Designing a minibinder for an Okeania pentapeptide repeat protein

The target is a pentapeptide repeat-containing protein from Okeania, possibly a single domain of it: MAKIHTNQKLIPTTTACTTINTNTSKAKTSTIKYDFEVSPYRGELTQKNYYGSFSFNCSELTGNGVELIKIDNFDFRFLGIDYGKTDLLFAEAVFRDGDFLGLTASGADFSFICGFFNLSEASFAYNVNCSFGAANVTFSLRKVTNDNFATVFTPEPNILMKVLV

The starting binder has 90 residues: NSEEEAKKEAKIELLEEVLEAIEEVSNAREVLEVIKNNPEIILLFPKERKEELVSLIRILRSDPSDEEYEEAASRIRELLEERLEEVKAQ

Structure prediction before any mutation:
Amino acid sequence: MAKIHTNQKLIPTTTACTTINTNTSKAKTSTIKYDFEVSPYRGELTQKNYYGSFSFNCSELTGNGVELIKIDNFDFRFLGIDYGKTDLLFAEAVFRDGDFLGLTASGADFSFICGFFNLSEASFAYNVNCSFGAANVTFSLRKVTNDNFATVFTPEPNILMKVLV
Amino acid sequence: NSEEEAKKEAKIELLEEVLEAIEEVSNAREVLEVIKNNPEIILLFPKERKEELVSLIRILRSDPSDEEYEEAASRIRELLEERLEEVKAQ
Repeated sequence: MAKIHTNQKLIPTTTACTTINTNTSKAKTSTIKYDFEVSPYRGELTQKNYYGSFSFNCSELTGNGVELIKIDNFDFRFLGIDYGKTDLLFAEAVFRDGDFLGLTASGADFSFICGFFNLSEASFAYNVNCSFGAANVTFSLRKVTNDNFATVFTPEPNILMKVLV
Repeated sequence: NSEEEAKKEAKIELLEEVLEAIEEVSNAREVLEVIKNNPEIILLFPKERKEELVSLIRILRSDPSDEEYEEAASRIRELLEERLEEVKAQ
């Protein structure tokens, strides 16, 4: 029997942030961390996937309308180079009515494009050797960390992407 | 030299392909589909114009009125045309 049949109740990013704030110090940072996988489908890089992570402070999320939250950390190894937050021209986690839509972010030779209506539309574009390409991007909620407490939960990566408020 | 010409041609091809596709569509969802199928287009714009494009996309995904659609779609086309002319002149 596949493990997926025992799915835990999915925790939306907004709900997870609220739970942390209720259970922690008001002076704390409420950090949400996502892992992501870049899966090229067009261009020269379609033979393998690329991986990274980012985090952001979720205390400003309201769950209403389109919200753009500046990210704090960014770690992305791409074509042998380690990219950090300072290598990006801009970088924001995007939410619509509490639903995570992905990253909108740009480096010199790549961009993350958030989903328009849902997370499955999130994508990545790159330029390698004068050749453009595109990729799908999937995100997994890794953990929710508070300065005063250990990680509140360890979510299943793909399942949590489906439960966004 | 030869590498620079290849870069220029790749940009022109992408811009022309997207412009042609956008000319064939008549509503916000269809414009967004063209962009979704050609995310590489974002790489062609400097930061400020990239931010404007993202803002126009936000309008298109927010159930725009016919007037809002026409204004946003027209502006996206202008950005693409201006960029195409810039690249051709390089």

The site is a set of target strands and loops with exposed phenylalanines, including F116, F117 and F132, and the charged R42 and E121. Four binder helices meet it. All structures and binding outcomes here are computational estimates, and none has been measured. Every substitution is in the binder, and each mutant is built from the best design so far and compared with it.

1. R29→V and K36→Y change helix 2, where R29 rests on target F117 and K36 on target E121. Is the mutant better, worse or tied? Prediction: far worse, so neither is kept. V29 still meets F117, and Y36 touches target F116 and E121. Losing a positive charge beside the acidic E121 may be costly, but the two substitutions cannot be separated.

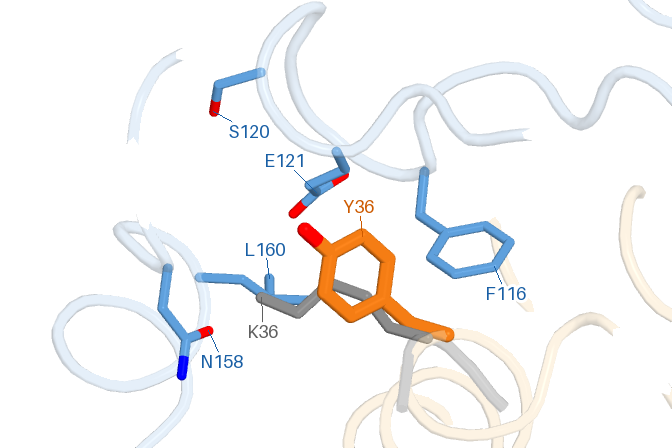
K36→Y near target F116 and E121, with the old side chain gray, the new one orange and target residues blue. Each close-up shows one of several predicted models, with close polar atoms joined by dashes; the text counts only contacts that most of the models share.

2. R29→S comes with R61→L. Both arginines touch target F117, and R61, in helix 4, also contacts target F116 and hydrogen-bonds to the G115 backbone. What happens to binding? Prediction: it improves, and both are carried forward. S29 stays against F117, while L61 keeps only the F116 contact. A nonpolar side chain may suit this aromatic patch well enough to outweigh the lost hydrogen bond.

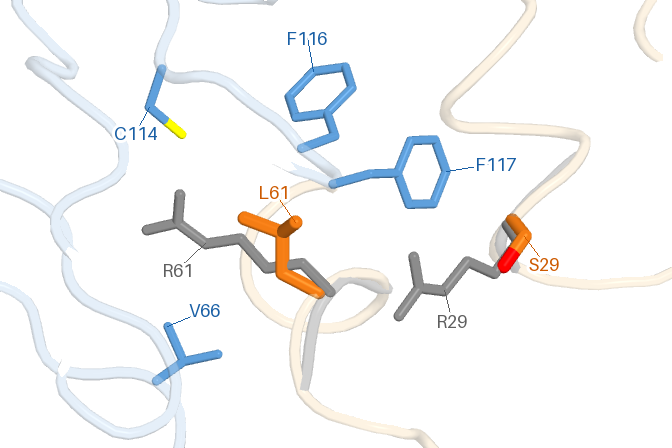
R61→L and R29→S near target V66, C114, F116 and F117, with the old binder laid onto the new pose.

3. K36→R and E40→L replace two salt-bridging residues. K36 pairs with target E121, while E40, in helix 3, pairs with target R42 and lies against F132 and G133. Is it true that this mutant would outperform the best design so far? Prediction: false, it falls far short and is dropped. The model finds no reliable placement for the binder. Arginine keeps its charge whereas leucine cannot pair with R42, making E40→L the likelier culprit.

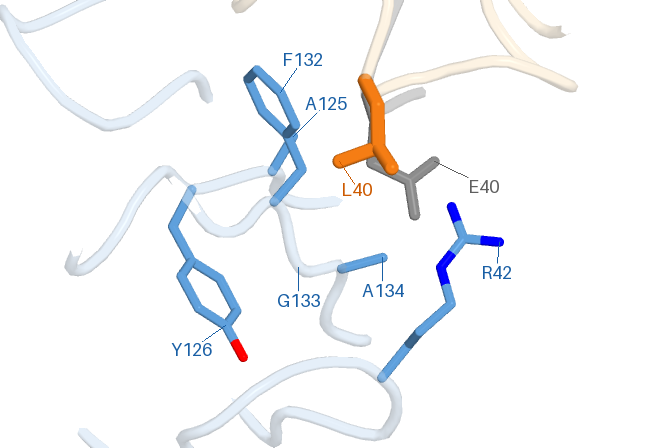
E40→L with target R42, F132 and G133.

4. S29→R restores arginine where serine touches target F117. Better, worse or a tie? Prediction: about a tie, so serine stays. R29 meets F117 too, and binder E33 now sits near the like-charged target E121. Since this reversal costs little, the predicted gain in mutant 2 probably comes from R61→L.

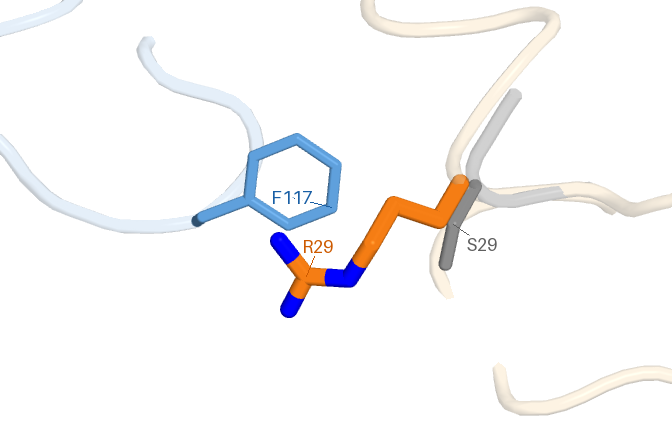
S29→R beside target F117.

5. E40→L is paired with L61→R. E40 bridges to target R42, and L61 rests on target F116. In brief, how does binding respond? Prediction: it is greatly impaired, and neither is kept. Again no trustworthy complex emerges. The starting design docks with R61, so suspicion falls on E40→L, which both unplaced mutants share.

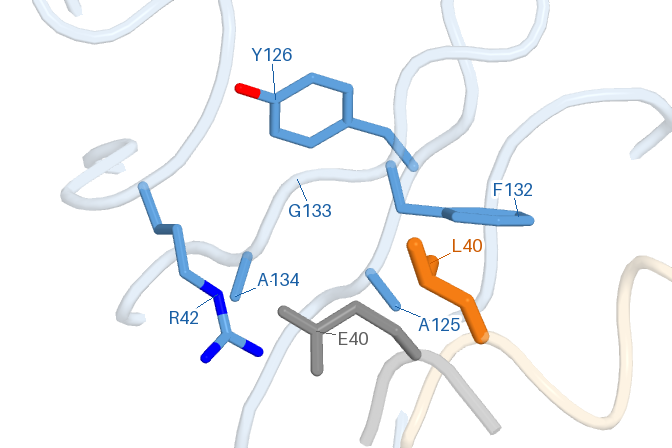
E40→L near target R42, A125 and F132.

6. K50→Y alters a helix 4 lysine that only grazes target S106, G107, A108 and S111. True or false: would tyrosine come out ahead? Prediction: false, it is far behind, and lysine stays. Y50 hydrogen-bonds to target T104, but the binder shifts. Binder A10 and L14 gain target F132, while S29 loses target F117 and L32 loses both F116 and F117. The bulky ring apparently fits only by pulling helix 2 from its aromatic contacts.

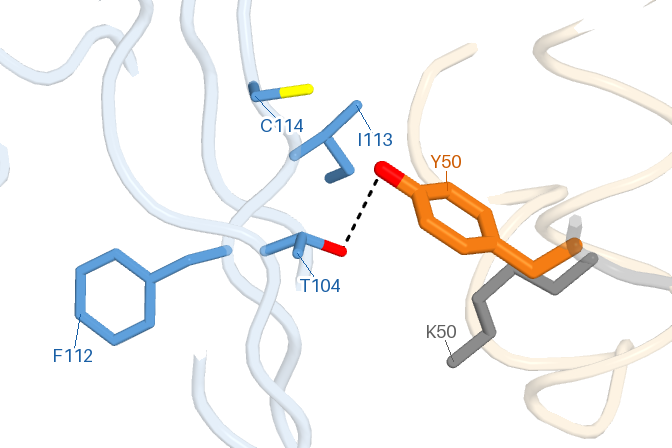
K50→Y near target T104, F112, I113 and C114, with the old binder laid onto the new pose.

7. S29→F and K47→L put nonpolar groups where serine touches target F117 and lysine, in helix 4, touches target L89. Would you call this better, worse or even? Prediction: worse, so both are dropped. Each new residue keeps the old partner and finds no other. The chemistry looks well matched, and the contacts do not explain the loss.

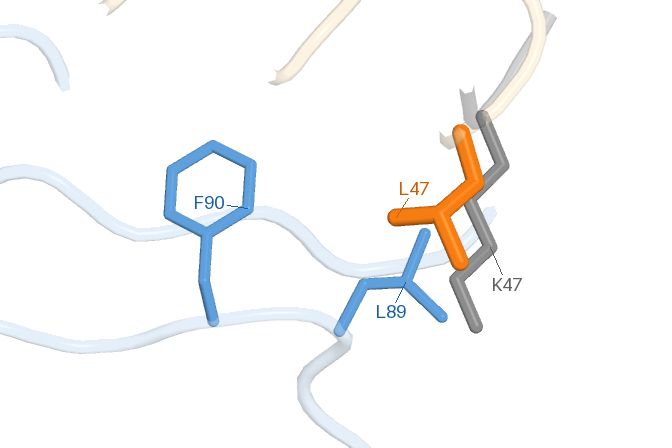
K47→L beside target L89 and F90.

8. S29→G removes the small side chain lying against target F117. Does binding change? Prediction: hardly at all, and serine stays. G29 only brushes F117, while binder R58 gains contact with target V66 and a hydrogen bond to its backbone. With glycine, serine and arginine level, position 29 seems to contribute little.

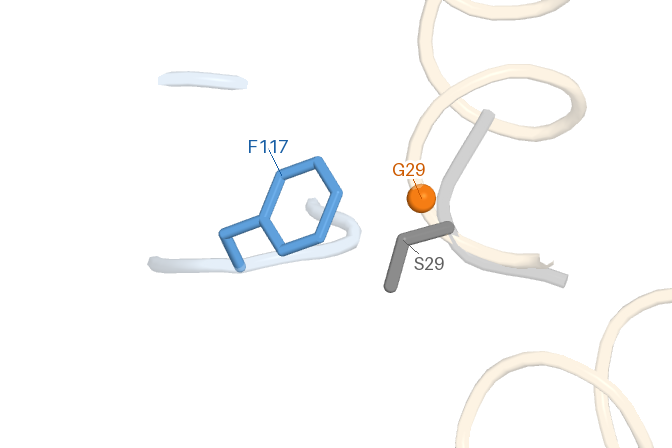
S29→G beside target F117.

9. K7→M changes a helix 1 residue resting on target C130, and S62→D a loop residue just reaching target V66. Would this mutant beat the best design so far? Prediction: yes, and both are carried forward. M7 spans C130 and target F132, and D62 settles against V66. Binder A10 also gains F132, though L43 loses target N127. Flexible, nonpolar methionine plausibly suits the aromatic ring, but either substitution could be responsible.

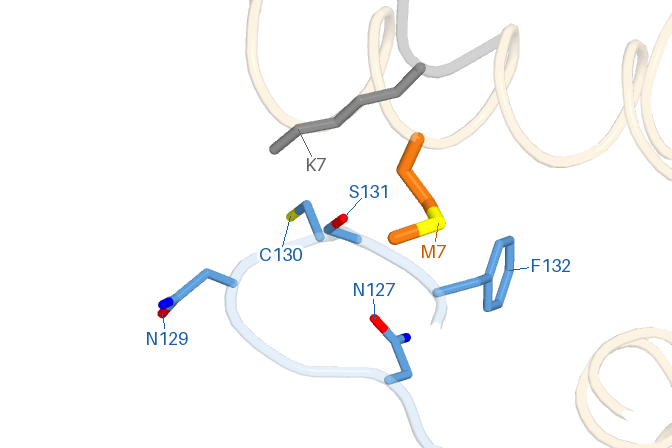
K7→M near target C130, S131 and F132.

10. K36→R and D62→E enlarge two residues while keeping their charges. K36 touches target F116 and bridges to E121, and D62 contacts target V66. Better, worse or level? Prediction: worse, so neither is kept. All these contacts survive, leaving the decline unexplained. The binder does dock with R36, which further implicates E40→L in mutant 3.

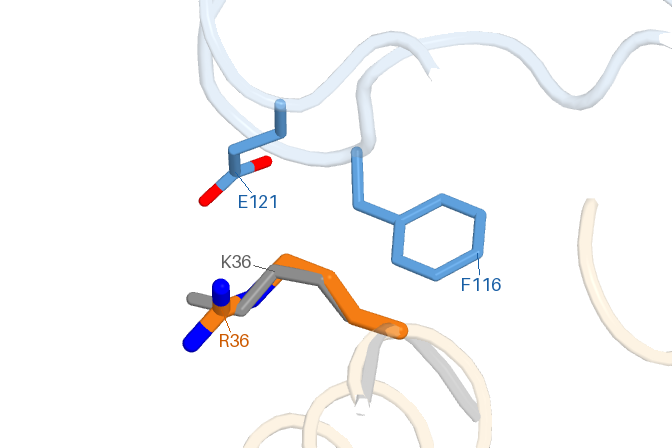
K36→R with target F116 and E121.

11. M7→I and D62→Q replace the methionine spanning target C130 and F132 and the aspartate against target V66. What is the effect on binding? Prediction: it weakens, and both are dropped. Q62 still touches V66 and binder K50 gains a hydrogen bond to target S106, but I7 and A10 both lose F132. Shorter, branched isoleucine may lack the reach, though the missing charge at 62 could also matter.

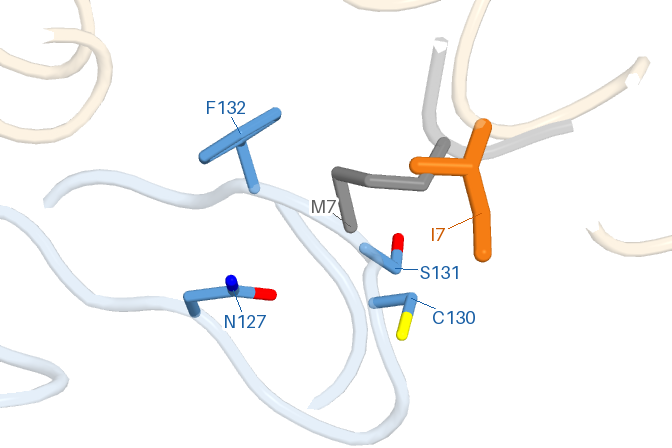
M7→I near target C130 and F132.

12. L44→K and I57→T make two nonpolar residues polar. L44, in helix 3, lies on target F132, and I57, in helix 4, on target F116. Is it true that the mutant would bind more tightly? Prediction: false, it does far worse and is discarded. No dependable binding arrangement is found. Both aromatic patches probably need nonpolar cover, although either substitution might cause most of the damage.

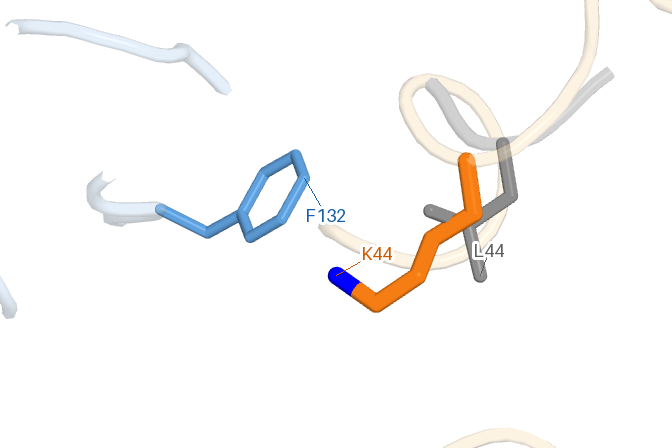
L44→K beside target F132.

13. N38→Y changes a loop residue that skims target R42, and E40→D shortens the acid that bridges to R42 and touches target F132 and G133. Better, worse or tied? Prediction: worse, so neither is kept. Y38 finds no lasting partner, and D40 keeps the salt bridge and F132 but loses G133. Binder N37 loses its backbone hydrogen bond to R42, and P39 leaves target A134. New hydrogen bonds from K50 to target S106 and the G107 backbone apparently fail to compensate.

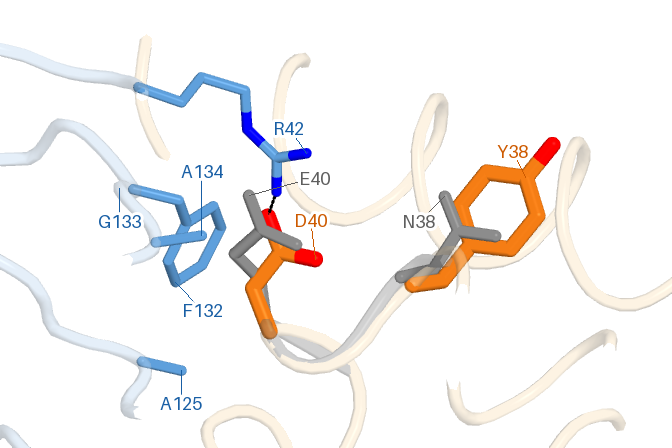
E40→D and N38→Y near target R42, F132, G133 and A134.

14. E40→D now comes alone, at the glutamate touching target R42, F132 and G133. How does binding fare? Prediction: it is greatly impaired, and glutamate stays. The contacts change as in mutant 13, so this substitution suffices to cause those losses. Aspartate is one methylene shorter and probably reaches R42 only by unsettling its neighbours. Why the double mutant suffers less is unclear.

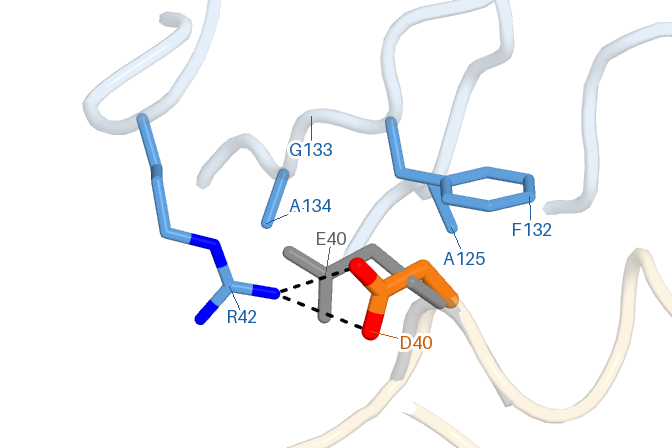
E40→D with target R42, F132, G133 and A134.

15. S29→R replaces the serine by target F117 again, now with M7 and D62 present. True or false: would arginine outperform serine here? Prediction: false, they roughly tie, and serine stays. R29 touches F117, while binder P39 loses target A134. The longer side chain again seems to add little.

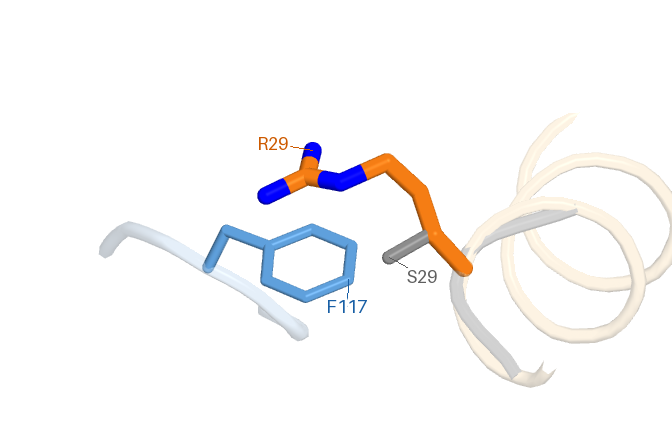
S29→R next to target F117.

16. L61→M changes the leucine that rests on target F116 and hydrogen-bonds through its backbone to target R96. Is this better, worse or a tie? Prediction: better, and methionine is carried forward. M61 keeps both interactions and adds target V66 and C114, while binder K50 gains contact with target S106. The longer, unbranched chain probably fills this nonpolar recess more fully than leucine, without arginine's charge.

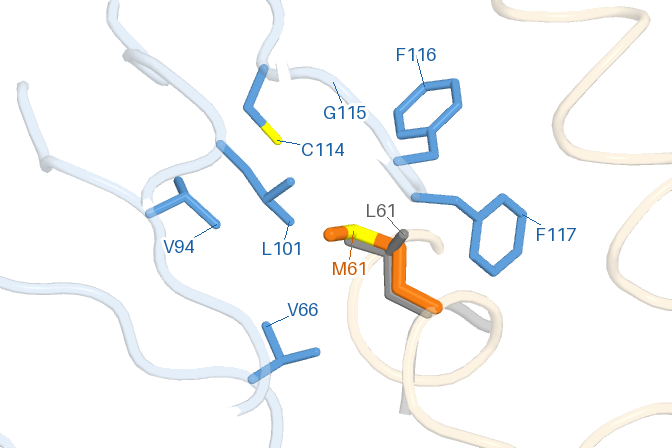
L61→M among target V66, C114 and F116.

17. S29→N accompanies E40→D. S29 now only grazes target F117, while E40 meets target R42, F132 and G133. What does the pair do to binding? Prediction: it impairs it, and neither is kept. N29 rests on F117, but D40 loses G133 and the hydrogen bond from binder N37 to R42 disappears again. Binder A10 also loses F132, and K50 loses target S106. Given mutant 14, the shorter acid is the likely cause.

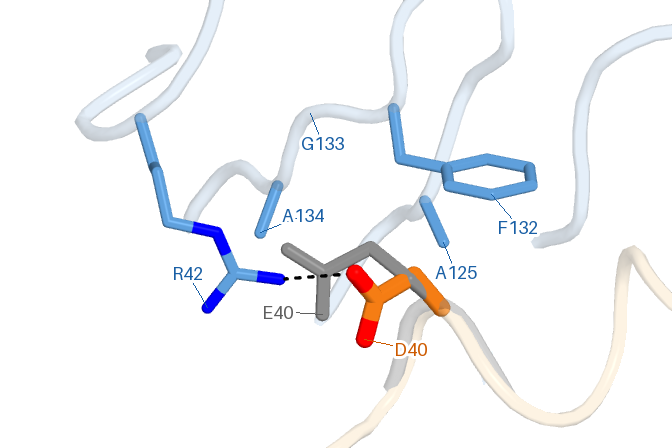
E40→D near target R42, F132 and G133.

The best design overall is mutant 16, which carries K7→M, R29→S, R61→M and S62→D and is predicted to bind far better than the start, with a confidently modelled interface: NSEEEAMKEAKIELLEEVLEAIEEVSNASEVLEVIKNNPEIILLFPKERKEELVSLIRILMDDPSDEEYEEAASRIRELLEERLEEVKAQ

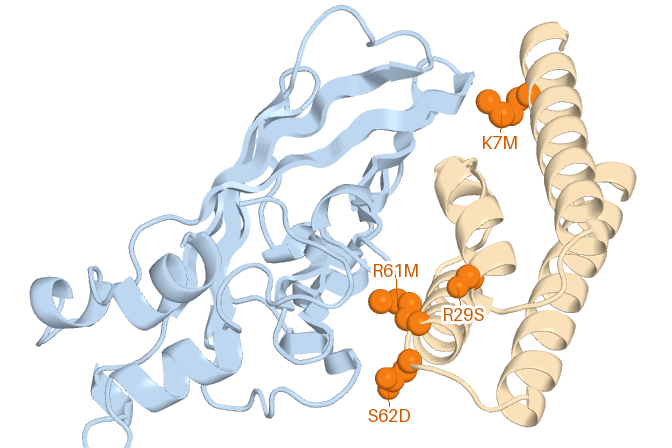
The final complex, with the target pale blue, the binder pale orange and side chains that differ from the start as orange spheres.

What does this target want from a binder? The predictions favor nonpolar cover on two aromatic patches. Binder M7, A10, L43 and L44 surround target F132, while L32, I35, I57 and M61 cover target F116. The clearest single gain is methionine at 61, which also reaches target V66 and C114. Methionine at 7 and aspartate at 62 are favored as a pair.

The predictions also favor glutamate at binder position 40, where length appears to matter as well as charge in meeting target R42. Lysine at 36, facing target E121, is worth keeping, although its replacements appear only in double mutants. Position 29 accepts serine, glycine or arginine about equally. The changes to avoid are shortening or neutralizing E40, placing tyrosine at 50, and making L44 and I57 polar together.